# Reading a nanobody interface on a YqcC-like protein

An arginine sits on a helix of our target, a YqcC-like domain-containing protein, carrying a positive charge among leucines, a methionine and an alanine. We follow a nanobody aimed at this helix and the nearby loops. Every structure and every change in binding here comes from computation, not experiment.

The target, possibly one domain of a larger protein: MNTENQVRQILEDIEQAMRDEKLWHATPPEAEAFESKEPFSVDTMSAEQWLQWVLVPRMYALLEAQAPLPTRFAITPYFEVAMPEALRLLSQLQRLDDLLNIED

The starting nanobody: EVQLQASGGGLVQPGGSLRLSCAASGIVFFFADVSWYRQAPGKQREVVATITMTDIINYQDSVEGRFTISRDMAKNTVYLQMNSLKPEDTAVYFCNARDDLRGGKEYWGQGTQVTVSS

Co-folded model of the target and the binder:
């Protein structure tokens, strides 16, 4: 299985973990929330909102375009602080980090 | 390592056009805020145009309507299309990226010279 297919599988597992832990919601943030200039939109979004409405859609967009995927990728620490009890989700985020946290 | 490569500068007459490119490795611009800055001799470096990772675009007043910033996701490249160039646009142009996935860490490219003279 190539890296792109592995990323797709992990993104599906992230969605499922978020649903299982009641972190996945139908309603997006207000449009102004997407105008944040802070990392992880920390001033306008919760960690789960940023994951669902920014990270996941943009990863799929990269895959659809066959564009370069991030390297030296490490997002799990942010979520360990923000939601330390979301163990299923953290496990999937660690899988993503491990897959993409490589030297160029 | 993160590398930003700016290119596309040159000598052009007033009213002419140039397209600058900033290509990246080690960082994915789709998760970064990317800006073009310029610095004329003896002047402070100033921001010219910014495109955020969520596609919010801002321009310096003096270039709005003449310059267009855009991003090509597949090539991991940001462009600055510069039209209706004026002598006051003469400067070294730099690209800057703030990597959201790395807590907003900034990276700078080498400059590319733009010279507008009759």
């Amino acid at each position: 299985m190539n890296t792109e297919n592995q990323v797709r599988q992990i993104l599906e597992d992230i969605e499922q973990a978020m649903r299982d832990e009641k972190l996945w919601h139908a309603t997006p943030p207000e449009a102004e929330a997407f105008e944040s200039k802070e990392p992880f939109s920390v001033d306008t979004m919760s960690a789960e909102q940023w994951l669902q409405w920014v990270l996941v859609p943009r990863m799929y967009a990269l895959l659809e375009a066959q564009a370069p995927l991030p390297t030296r990728f490490a997002i799990t620490p942010y979520f360990e602080v923000a939601m330390p009890e979301a163990l299923r989700l953290l496990s999937q985020l660690q899988r993503l980090d491990d897959l993409l946290n490589i030297e160029d | 390592e993160v590398q930003l490569q700016a290119s596309g500068g040159g000598l052009v007459q007033p009213g002419g056009s140039l397209r600058l490119s900033c290509a990246a490795s080690g960082i994915v611009f789709f998760f970064a805020d990317v800006s073009w800055y310029r610095q004329a001799p003896g002047k402070q470096r100033e921001v010219v145009a910014t495109i955020t990772m969520t596609d919010i675009i801002n321009y310096q007043d003096s270039v709005e309507g003449r310059f267009t910033i855009s991003r090509d996701m597949a090539k991991n490249t940001v462009y600055l299309q510069m039209n209706s160039l004026k002598p006051e646009d003469t400067a070294v142009y730099f690209c800057n990226a703030r990597d959201d996935l790395r807590g907003g860490k900034e990276y700078w490219g080498q400059g590319t010279q733009v010279t507008v003279s009759s």

Numbering runs sequentially along each chain rather than following an antibody scheme, which makes that target arginine R58. Each trial makes one substitution in the incumbent, the best nanobody so far, and is judged against it.

## 1. D100R

Q: Does D100R, in CDR3, do anything to predicted binding?

A: Yes, it weakens it greatly. The aspartate rests against target P39 and hydrogen-bonds to the backbone of F40. With arginine, the model cannot place the nanobody reliably. A long, positive side chain probably cannot replace a short acceptor against this loop.

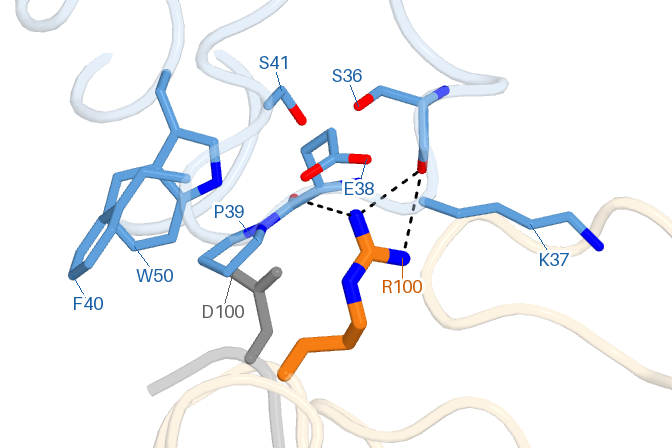
D100R beside target residues S36 to S41 and W50, with the old side chain gray, the new one orange and the target's residues blue. Each close-up shows one of several predicted models, with close polar atoms joined by dashes; the text counts only contacts that most of the models share.

## 2. F31D

Q: Is the F31D variant, altered in CDR1, predicted to bind worse than the incumbent?

A: Yes, far worse. The phenylalanine sits among target L55, R58, M59, L62 and P70, while the variant has no dependable pose. Despite the arginine, this patch is mostly greasy, and burying a carboxylate there is likely costly.

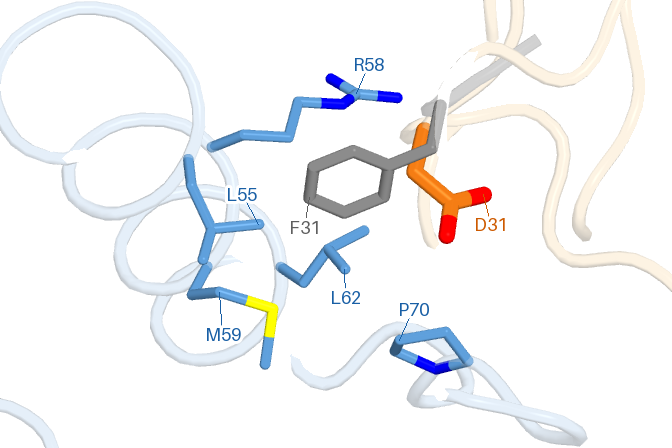
F31D with target L55, R58, M59, L62 and P70.

## 3. M53I

Q: Does M53I, in CDR2, improve predicted recognition of the target?

A: Yes, recognition improves. Both residues hydrogen-bond to target R58 through their backbone, so the differences lie elsewhere. Binder D55 gains a salt bridge to R58 and binder R98 a hydrogen bond to the target's K37 backbone, while binder G26 loses its bond to target D104. The branched isoleucine may steady CDR2. M53I joins the incumbent.

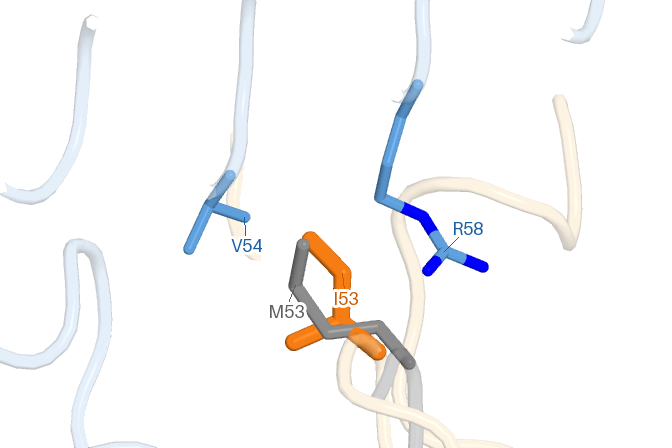
M53I with target V54 and R58.

## 4. D55S

Q: Does D55S, in CDR2, have any effect on modelled binding?

A: Yes, it weakens it sharply. The aspartate supplies the new salt bridge to target R58, and without it the modelled complex becomes uncertain. Serine is polar but uncharged, which suggests that polarity alone is not enough.

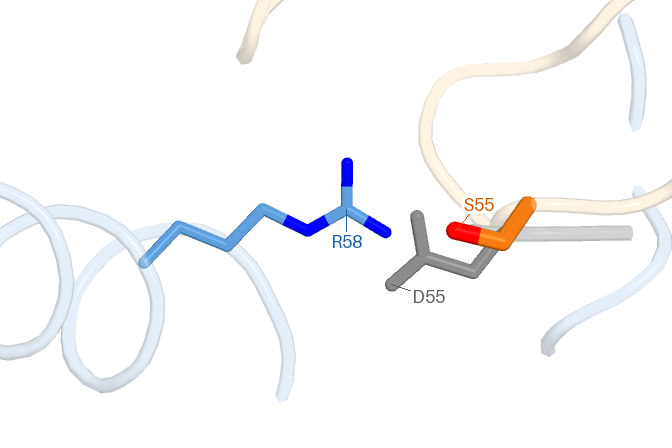
D55S with target R58.

## 5. D55L

Q: Is the D55L variant expected to bind worse than the incumbent?

A: Yes, much worse, and no trustworthy pose emerges. Leucine is roughly aspartate's shape but cannot form a salt bridge with target R58. Together with the serine result, this points to the negative charge as what matters.

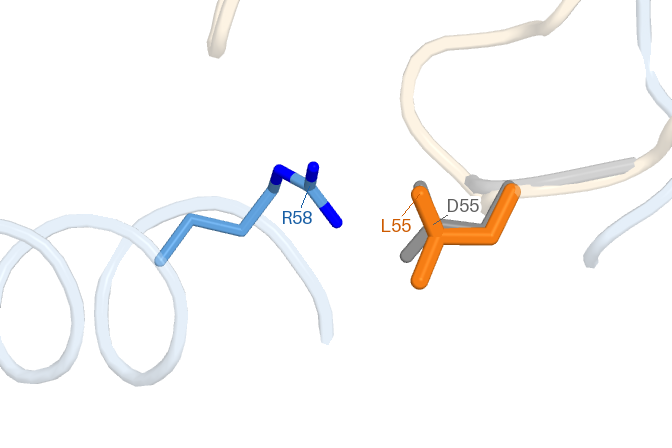
D55L with target R58, the variant laid onto the earlier design's pose.

## 6. T54V

Q: Does T54V, in CDR2, confer better predicted recognition?

A: No, recognition worsens considerably. The threonine touches target F34 and hydrogen-bonds to its backbone; the valine variant cannot be placed with confidence. Valine keeps the shape but swaps the hydroxyl for a methyl, so the hydrogen bond is the likely loss.

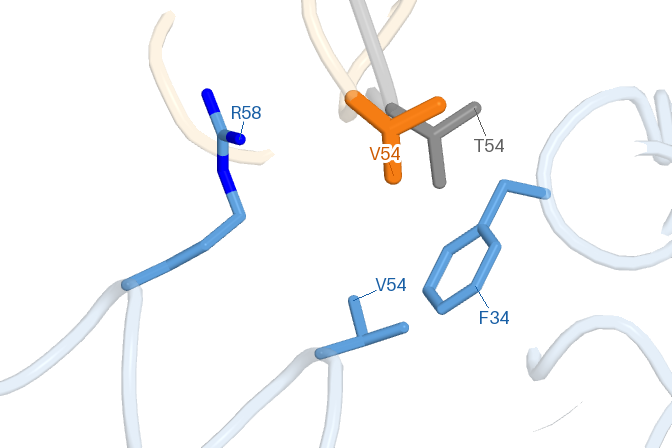
Binder T54V with target F34, V54 and R58.

## 7. F31N

Q: Does F31N change predicted binding at all?

A: Yes, it weakens it severely. Asparagine replaces the ring lying against target L55, R58, M59, L62 and P70, and the pose becomes unreliable. Since a neutral amide also fares badly, the trouble with aspartate here probably goes beyond charge to polarity.

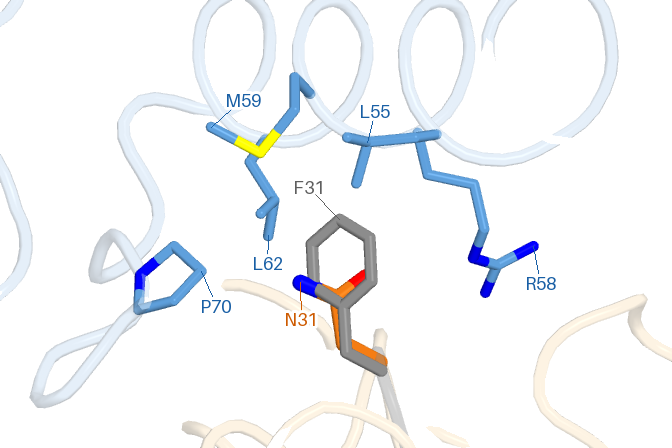
F31N with target L55, R58, M59, L62 and P70.

## 8. F31Y

Q: Is the F31Y variant a worse binder than the incumbent in the model?

A: Yes, worse, though by less than the aspartate and asparagine variants. Tyrosine keeps phenylalanine's packing and adds hydrogen bonds to the backbone of target L55 and M59. These may not repay the cost of crowding a hydroxyl into a nonpolar patch.

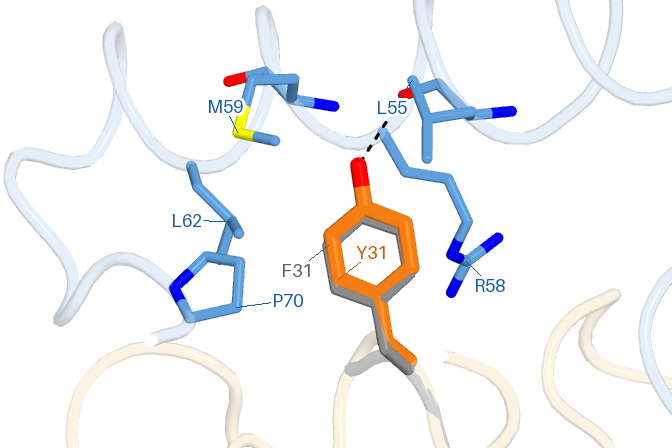
F31Y with target L55, R58, M59, L62 and P70.

## 9. G104R

Q: Does G104R, in CDR3, improve computed recognition of the target?

A: No, recognition worsens drastically. The glycine only grazes target P39, and the variant yields no firm pose. So faint a contact explains little; arginine may lack room, or the loop may need glycine's flexibility.

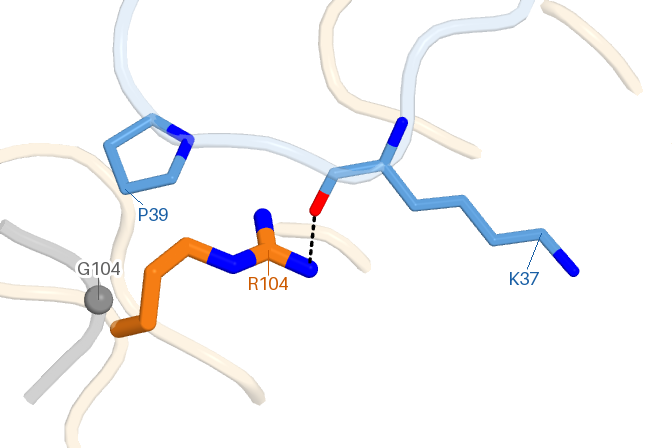
G104R with target K37 and P39.

## 10. V28Y

Q: Does V28Y, in CDR1, do anything to expected binding?

A: Yes, it weakens it. The valine nestles against target L62 and P70, whereas tyrosine leaves the nanobody's placement in doubt. The ring may be too large for this spot.

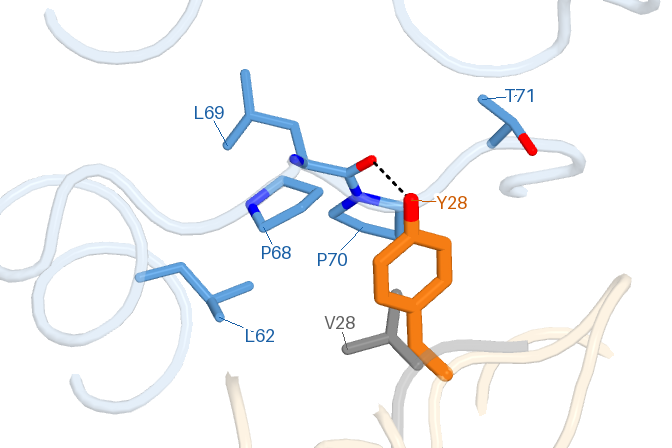
V28Y with target L62 and P68 to T71.

## 11. F30W

Q: Is the F30W variant, altered in CDR1, predicted to bind worse than the incumbent?

A: No, it's better. Tryptophan keeps phenylalanine's packing against target R58, A61 and L62, and its backbone still bonds to R58. It also adds a hydrogen bond to the R58 backbone, presumably through the indole NH, which may explain the gain. Elsewhere, binder I53 now touches target V54, and binder V28 slips off target L62. F30W is carried forward.

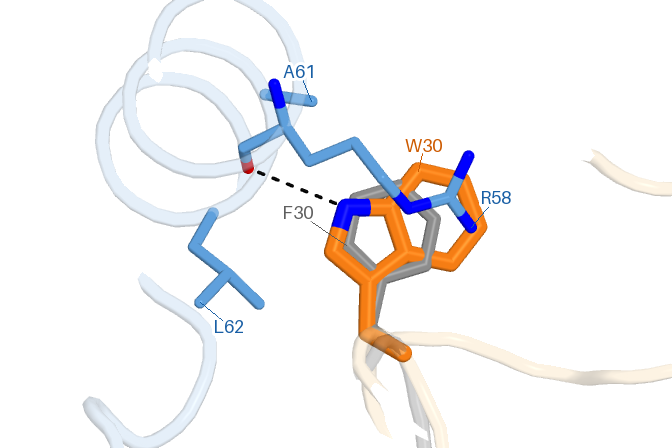
F30W with target R58, A61 and L62.

## 12. I56R

Q: Does I56R, in CDR2, confer improved recognition in the model?

A: No, recognition worsens greatly. The isoleucine leans on target E35, so arginine might seem a natural partner, yet the variant has no credible pose. Compact nonpolar packing may matter more here than an opposite charge.

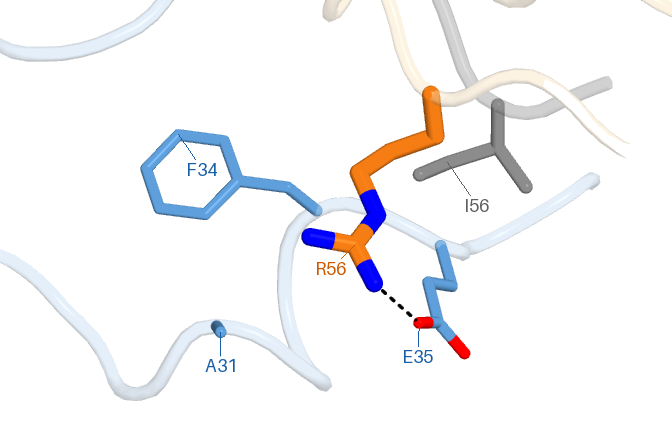
I56R with target A31, F34 and E35.

## 13. F31L

Q: Does F31L make any difference to predicted binding?

A: Yes, it strengthens it greatly. Leucine keeps target L62 and P70 but gives up L55, R58 and M59. Binder V28 regains target L62, and binder L101 gains F40 and W50 while leaving P70. Binder D100 loses its bond to the target's F40 backbone.

Position 31 touches less, yet the design improves. A smaller side chain that stays nonpolar may let the surrounding loops settle better. F31L enters the incumbent.

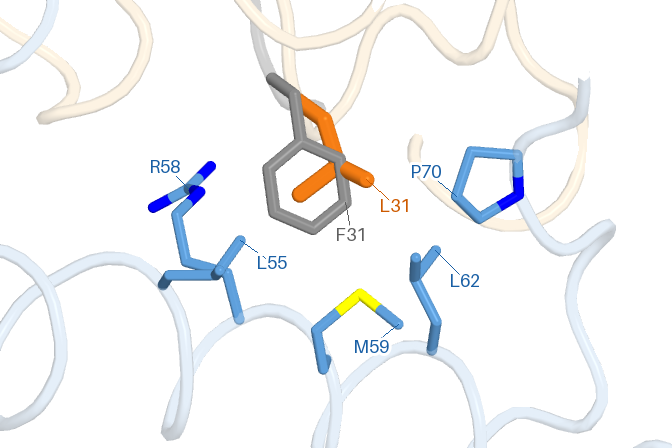
F31L with target L55, R58, M59, L62 and P70.

## 14. I56R with W30 and L31

Q: Made in the updated nanobody, is I56R predicted to bind worse than the incumbent?

A: Yes, far worse. This time there is a pose to inspect: arginine lies against target F34 and E35, as isoleucine does, but forms no salt bridge. In CDR3, L101 loses target F40 and its backbone bond with A74, and R102 trades a salt bridge with target D104 for a bond to the R72 backbone. The longer side chain may shift the whole nanobody.

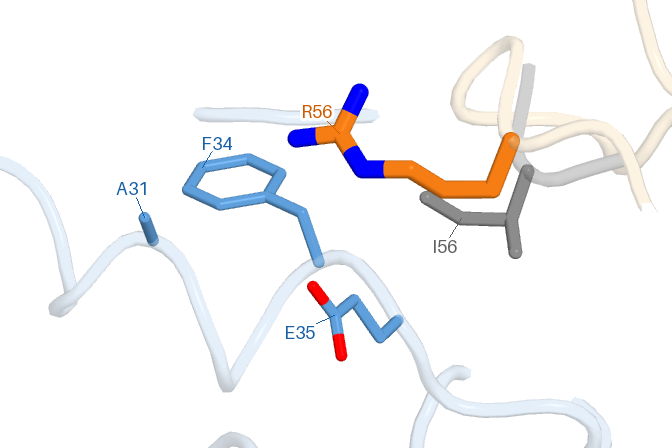
I56R in the updated nanobody, with target A31, F34 and E35.

## 15. L31P

Q: Does L31P improve predicted recognition of the target?

A: No, recognition worsens sharply. The leucine contacts target L62 and P70, while proline leaves the binding mode unresolved. Although nonpolar, proline has little reach, lacks a backbone NH and may distort CDR1.

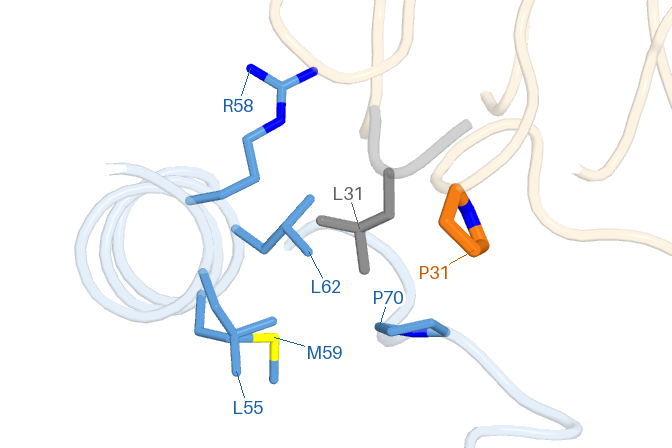
L31P with target L55, R58, M59, L62 and P70.

## 16. L101S

Q: Does L101S, in CDR3, do anything to computed binding?

A: Yes, it strengthens it. Serine gives up leucine's packing on target F40, W50 and I75, but keeps F73 and the backbone-to-backbone bond with A74. Binder D100 recovers its bond to the target's F40 backbone, binder R98 meets target P39, and binder L31 reaches target M59. Less bulk may let CDR3 sit closer to the target's loop. L101S is kept.

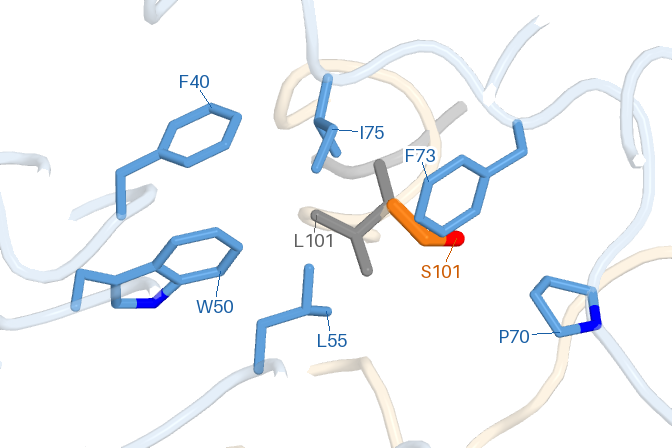
L101S with target F40, W50, L55, P70, F73 and I75.

## What the target wants

The best design combines M53I, F30W, F31L and L101S. It is predicted to bind far better than the starting nanobody, and its interface is modelled with confidence.

Its sequence: EVQLQASGGGLVQPGGSLRLSCAASGIVFWLADVSWYRQAPGKQREVVATITITDIINYQDSVEGRFTISRDMAKNTVYLQMNSLKPEDTAVYFCNARDDSRGGKEYWGQGTQVTVSS

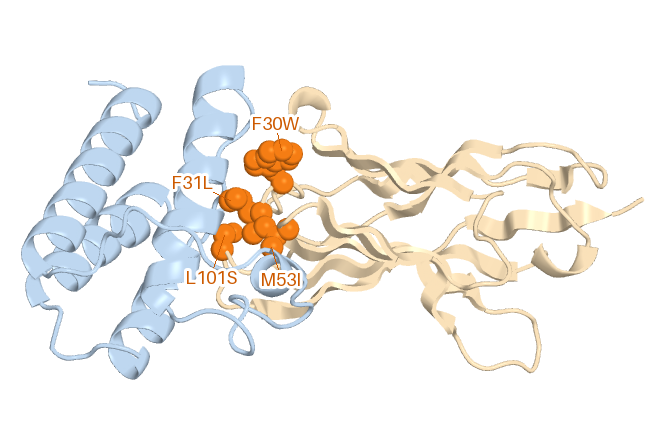
The whole final complex, target pale blue and binder pale orange, with side chains that differ from the start as orange spheres.

Around target R58, the predictions favor a negative charge at binder position 55, tryptophan at 30 to pack and hydrogen-bond, and isoleucine over methionine at 53. On the greasy patch of target M59, L62 and P70, they favor modest aliphatic side chains: valine at 28 and leucine at 31.

Along the target's loops and at F34, they favor short side chains and hydrogen bonds to backbone: threonine at binder 54 for F34, aspartate at 100 for F40, and serine at 101, whose own backbone pairs with A74. Isoleucine at 56 and glycine at 104 are worth keeping.

The predictions argue against arginine at binder 56, 100 or 104, tyrosine at 28, and polar groups or proline at 31. They also disfavor removing the hydroxyl at 54 or the charge at 55. Extra contact is no guarantee of a gain: at both 31 and 101, the favored side chain touches less of the target than the one it replaces.